# A minibinder on the helical face of Rpo4

The surface covered by this binder was a stretch of helices and connecting loops, with hydrophobic side chains bordered by charged ones. It belonged to the DNA-directed RNA polymerase subunit Rpo4 of a Candidatus Bathyarchaeota archaeon.

Target sequence: MSSKINEKYPISIPEVLKILFSIGEGNLTSIQQRVLDYASKFSKVKPDDAPKLISILTSDFGVEPELAVQLVDIMPRSVEEIRTILRTGRWRLASTEIFLKILEVLDSFRLSK

The starting binder had 63 residues, arranged as two helices and a short leading loop.

Starting sequence: GKGLSPEEMEKLIDLMEKVRRLMFEIVMAYPDEEDEEYEKEFDKAFDKAEKIPEKLEKKKEEQ

Co-folded model of the target and the binder:
């Protein structure tokens, strides 16, 4: 399939996990099973919740899709960490208040680990 | 508490982007051929990315 044409398809690690579950663990190749194992270790958000969190970050906060995916994959725990992820463009001038609001949203989706 | 330093965060961002790209290529493009170099690159990236979260969790436990 020709998936390389559009940059509008950034995908988070929990969404990779969701795709692998939809294929079915019994239908995965050896390397796909290894991806499933690693994605399970890295996911900090339920796979079913990841698209909703991405949508909130992109639509409600205006976070660029590529940066929203980074936020979901990393699930930063402090404003300082969020500032490091959102370090370019208009985000360099954003106030602490907006980063606190982003952190609150991330915390509402965060798995307890 | 304090999280990762800016330098640690930048390393984590870079590794997770590489990990995400490799995962995406495997799942969405599904290589038709067995490529030993590709599998080695995949294993290296995941091993490196796995170490950063483990190091952070050990720091928290020591606190």
């Amino acid at each position: 399939m020709s998936s390389k044409i559009n940059e509008k398809y950034p995908i988070s690690i929990p969404e990779v996990l969701k795709i692998l579950f939809s294929i079915g663990e019994g239908n995965l190749t050896s390397i796909q099973q290894r991806v499933l194992d690693y994605a399970s270790k890295f996911s900090k958000v339920k796979p079913d919740d990841a698209p909703k969190l991405i949508s909130i970050l992109t639509s409600d906060f205006g976070v660029e899709p590529e940066l929203a995916v980074q936020l979901v994959d990393i699930m930063p725990r402090s404003v300082e960490e969020i500032r490091t992820i959102l370090r370019t463009g208009r985000w360099r001038l954003a106030s602490t208040e907006i980063f606190l609001k982003i952190l609150e949203v991330l915390d509402s989706f965060r798995l307890s680990k | 508490g304090k999280g990762l330093s800016p330098e640690e965060m930048e390393k984590l961002i870079d590794l997770m982007e590489k990990v995400r790209r490799l995962m995406f290529e495997i799942v969405m493009a599904y290589p038709d051929e067995e490529d030993e170099e590709y599998e080695k690159e995949f294993d290296k990236a995941f091993d490196k990315a796995e170490k950063i979260p483990e190091k952070l969790e050990k720091k928290k436990e020591e606190q």

All structures and outcomes were computed, so every statement about binding is a prediction from a modeled interface. Each round made substitutions in the template, the best design up to that point, and compared the variant with it.

## The second helix and its surroundings

For the E39V variant, predicted binding persisted essentially unchanged. In the binder's second helix, glutamate had rested against target I31, and valine did the same, suggesting that this contact did not need a charge. The template kept E39.

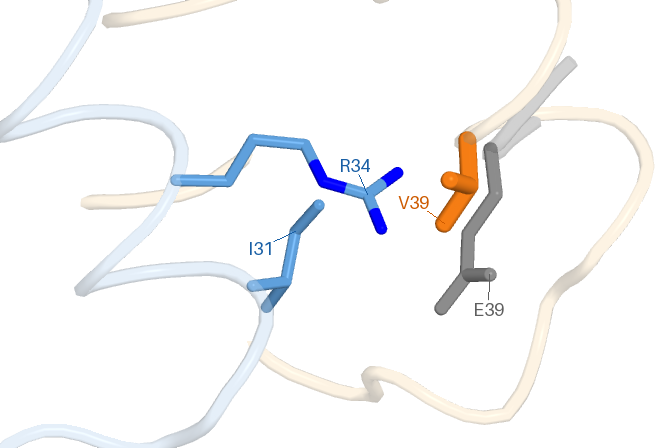
E39V beside target I31 and R34, with the old side chain in gray, the new one in orange and target residues in blue. The close-ups each come from a single predicted structure, whose polar contacts are dashed; the text counts only contacts that most of the models share.

As far as predicted binding went, K60W was beneficial. The lysine, near the end of the second helix, had placed a positive charge close to target R77. Tryptophan lay against that arginine instead, plausibly exchanging repulsion for a favorable contact with its broad ring. Binder Y30 also reached target I23, and the variant became the template.

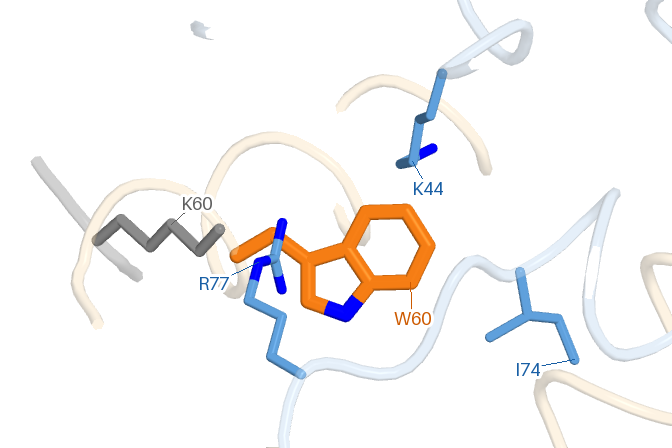
K60W near target K44, I74 and R77, with the old binder laid onto the new pose.

In the models, L12M/E61I appeared unfavorable to binding. Leucine in the first helix had touched target I74, whereas methionine found no steady partner; I61 met target K41 where glutamate had made no lasting contact. The binder shifted, forming a salt bridge from its E57 to target K41 but separating W60 from target R77. Neither substitution could be blamed alone, and both were discarded.

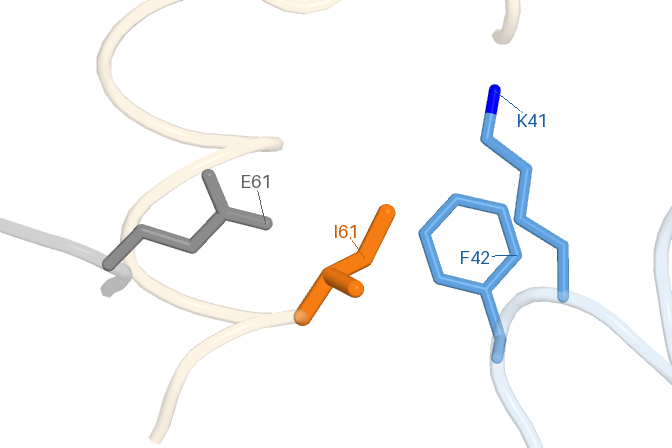
E61I near target K41 and F42, with the old binder laid onto the new pose.

## The first helix and the flanking contacts

The predicted outcome of E17K was no real change in binding. Glutamate in the first helix had formed a hydrogen bond with target Q70, which lysine only grazed. That bond evidently contributed little, and the template stayed as it was.

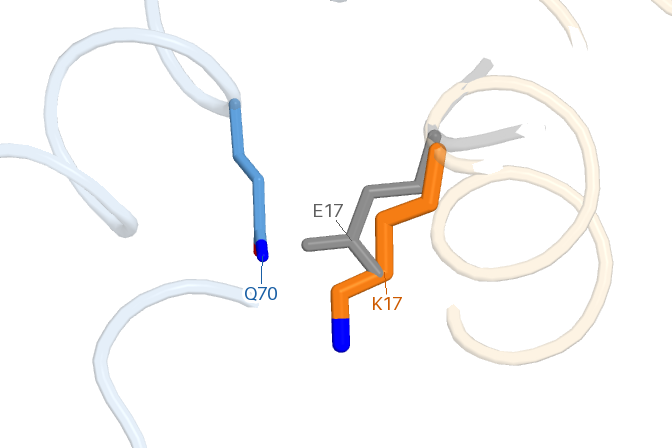
E17K beside target Q70.

For the E39A/A49R variant, binding probably deteriorated. Both positions lay in the second helix, where E39 had touched target I31 and A49 had no consistent partner in this template. The variant could not be placed reliably on the target, so its contacts offered no explanation. The pair was dropped.

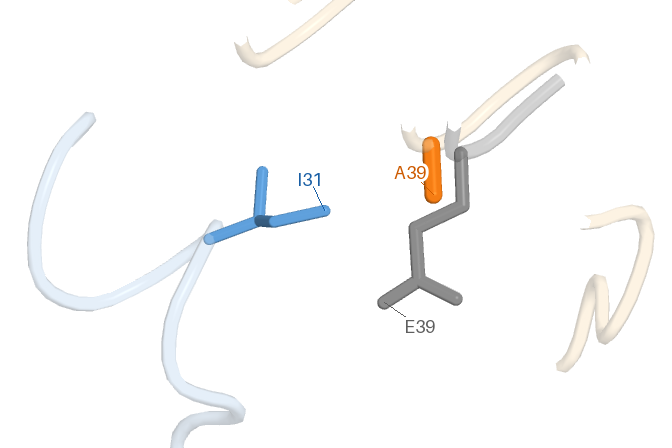
E39A near target I31, with the variant laid onto the earlier design's pose.

In terms of modeled binding, F24Y was neutral. Both aromatic rings sat against target I11 from the first helix, although binder Y30 lost touch with target Q32 in the variant. The added hydroxyl seemed tolerated without offering an advantage, and F24 remained.

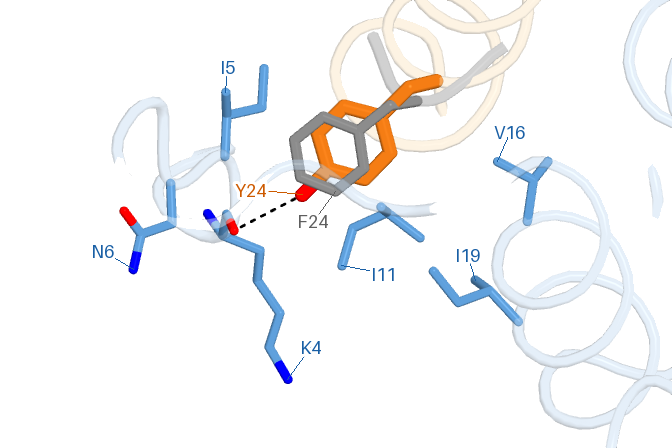
F24Y among target K4, I5, N6, I11, V16 and I19.

Placed in the template, L4E was predicted to be unfavorable to binding. The backbone of L4, in the leading loop, had hydrogen-bonded to target E81; glutamate made no stable contact, and binder I26 and Y30 also lost partners. A negative charge near target E80 and E81 may have pushed the loop away. Leucine was retained.

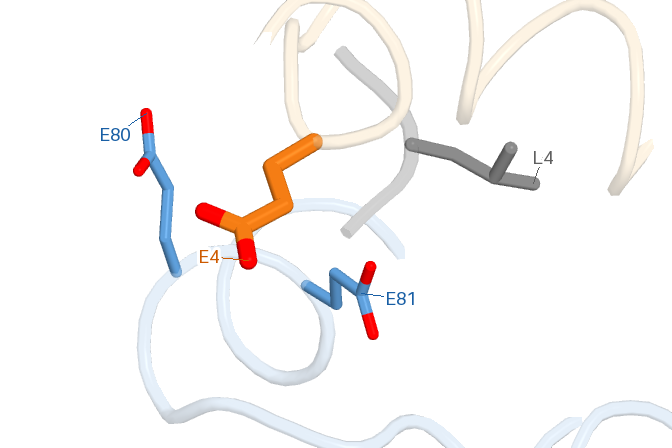
L4E near target E80 and E81.

## The middle of the interface and the R77 loop

The outcome of M16N/P53G was a large gain in predicted binding. Methionine in the first helix had lain against target F42, D73 and I74, whereas asparagine concentrated on D73 and formed a hydrogen bond with it. In the second helix, P53 had lacked a steady contact, and glycine merely brushed target F42.

Nearby, binder E54 gained a salt bridge to target K41, and F46 a backbone hydrogen bond to target R34. An amide suits a neighboring carboxylate, and removing proline may have let the helix settle differently, but the two effects were never separated. Both substitutions entered the template.

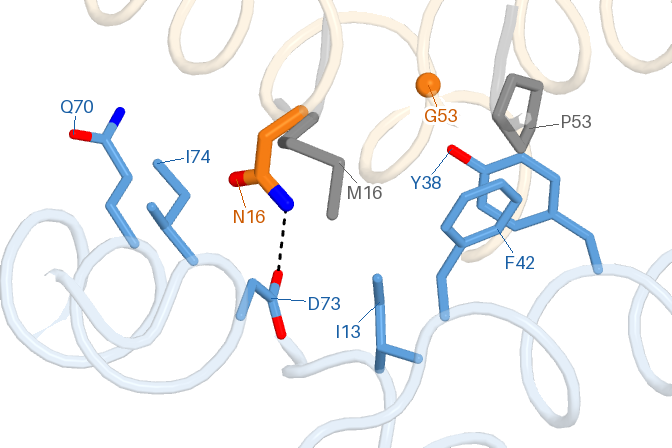
M16N/P53G with target I13, Y38, F42, Q70, D73 and I74.

For the W60K variant, predicted binding deteriorated sharply. By now the tryptophan nestled against target I74, P76, R77 and E81, with a backbone hydrogen bond to R77 and a further hydrogen bond to E81. Restoring lysine left the binder without a dependable pose, consistent with the ring serving as an anchor. W60 stayed.

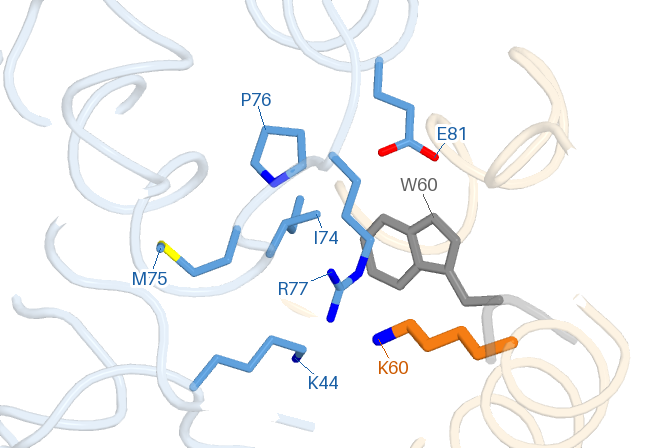
W60K with target K44, I74, M75, P76, R77 and E81.

As far as computed binding went, M28Y/W60I was detrimental. At the end of the first helix, methionine had scarcely reached target I19, while tyrosine contacted I5, I11 and I19. Isoleucine at binder position 60, however, kept only the packing against target R77 and made no hydrogen bonds. Losing the ring was the likelier cause, although M28Y was never tested alone. Neither substitution was kept.

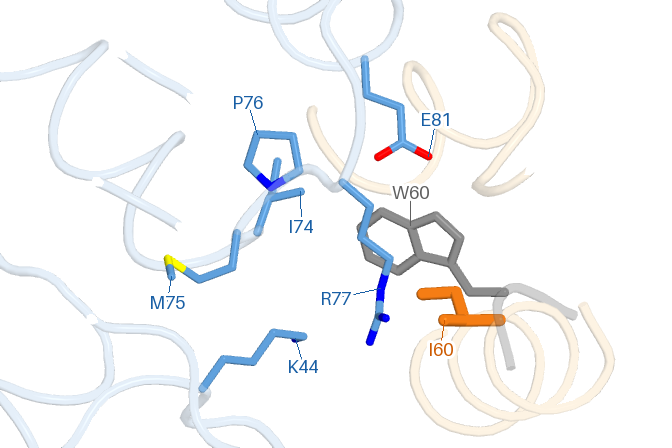
W60I with target K44, I74, M75, P76, R77 and E81.

V19T appeared favorable to binding in the models. Valine and threonine have similar shapes, and each rested against target Y38 from the first helix. The hydroxyl may have suited a partly polar setting, but the contacts did not explain the gain. T19 joined the template.

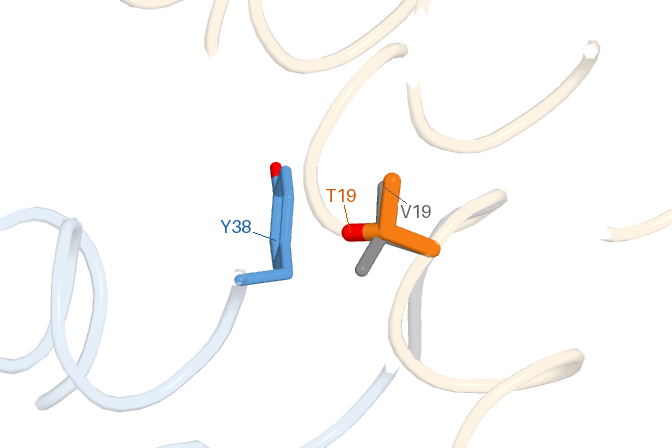
V19T beside target Y38.

## The leading loop and the helix faces

The predicted outcome of G3Q was a gain in binding. Glycine in the leading loop had made only glancing contact with target E81. Glutamine lay along target S78, E80 and E81 and hydrogen-bonded to S78, suggesting that a neutral polar side chain suited this acidic edge. Although binder W60 lost its backbone bond to target R77, the variant became the template.

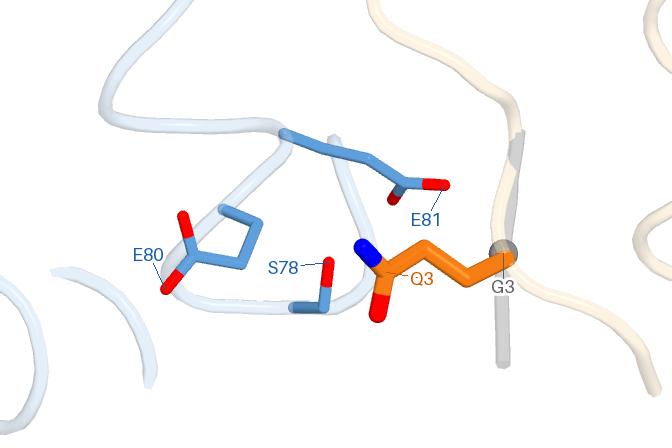
G3Q with target S78, E80 and E81.

For the A45V variant, binding probably weakened. Neither residue made steady contact with the target, yet binder Q3 parted from target E80 and binder E61 lost a salt bridge to target R77. The effect was presumably indirect, perhaps because branched valine fits a helix less readily than alanine. A45 was retained.

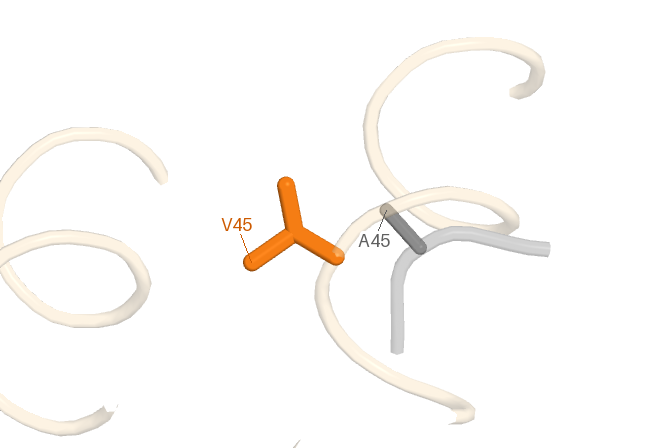
A45V, with no target residue close enough to be drawn.

For predicted binding, E17M was neutral. Methionine gave up the hydrogen bond to target Q70 and only skimmed Q70 and E66. As with the earlier lysine, the bond seemed dispensable, and the template kept E17.

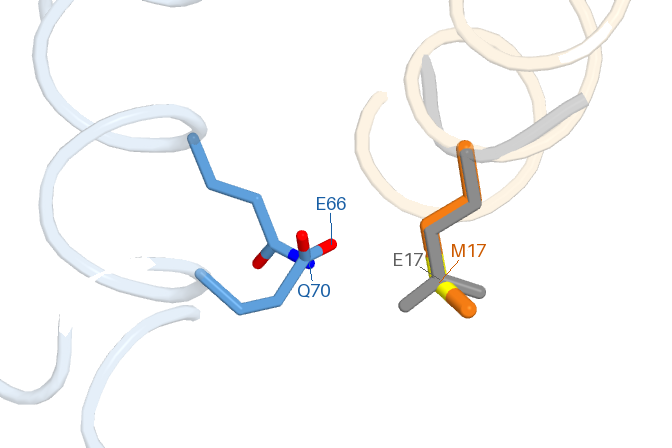
E17M near target E66 and Q70.

When placed in the template, E50R was predicted to be strongly unfavorable to binding. From the second helix, glutamate had formed salt bridges with target R34 and K41 while lying against Y38, K41 and F42. Arginine lost those bridges and brought a positive charge close to K41, and binder F46 separated from target R34. A new bridge from binder D43 to target R34 apparently could not offset the charge reversal, so E50 stayed.

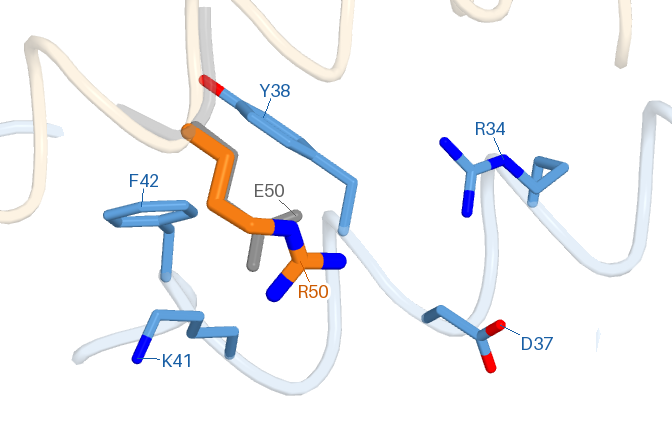
E50R with target R34, D37, Y38, K41 and F42.

The computed outcome of P6K was no appreciable change in binding. At the start of the first helix, both proline and lysine hardly reached target T84, which probably left the side chain little influence. P6 remained.

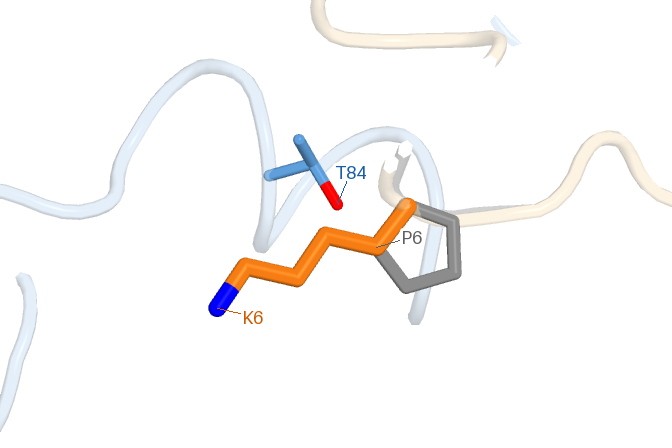
P6K near target T84.

For the L12I variant, predicted binding deteriorated greatly. Both isomers touched target I74, but binder Q3 lost contact with target E80 and binder E50 with target Y38, while W60 regained its backbone bond to target R77. These changes did not clearly account for so large an effect. Together with the earlier variant containing L12M, the result suggested that leucine's particular shape mattered, and L12 was kept.

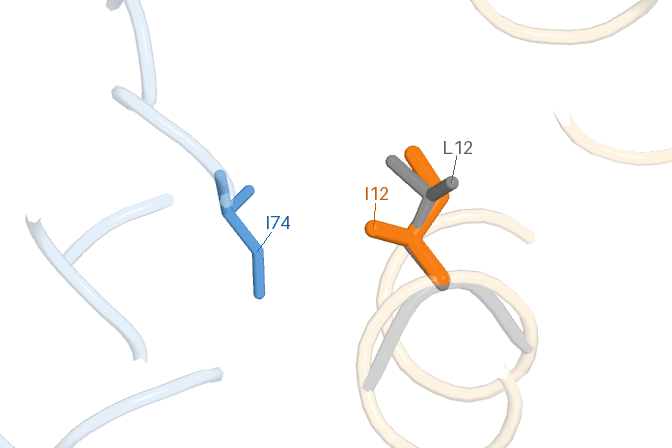
L12I beside target I74.

## The whole interface

The best design carried G3Q/M16N/V19T/P53G/K60W. It was predicted to bind far better than the starting design, and its interface was modeled with confidence.

Final sequence: GKQLSPEEMEKLIDLNEKTRRLMFEIVMAYPDEEDEEYEKEFDKAFDKAEKIGEKLEKKWEEQ

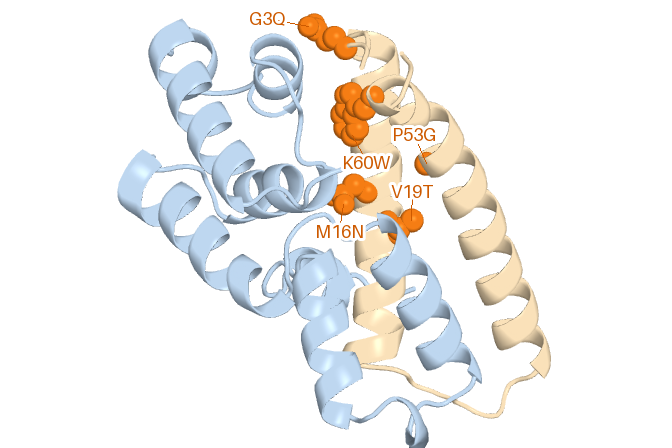
The final complex, with the target in pale blue, the binder in pale orange and side chains that differ from the start as orange spheres.

The predictions favored hydrophobic side chains along the first helix: binder M9 and I13 against target T84 and I85, leucine specifically at position 12 against target I74, and an aromatic at position 24 against target I11. Binder M23, I26, V27 and F42 covered the nonpolar stretch including target V16, L20, I31 and V35, though they were never varied.

Around this core, the models favored tryptophan at binder position 60 against the target's R77 loop, and glutamate at position 50 facing target R34 and K41. Neutral polar residues were preferred at binder position 3 beside target S78 and at position 19 beside target Y38. N16, bonded to target D73, was favored as a pair with G53. Binder positions 6, 17 and 39 tolerated the single substitutions tried without benefiting.

The predictions argued against positive charge at binder positions 50 and 60, negative charge at position 4, and β-branched replacements for L12 or A45, even where the direct contacts looked unchanged.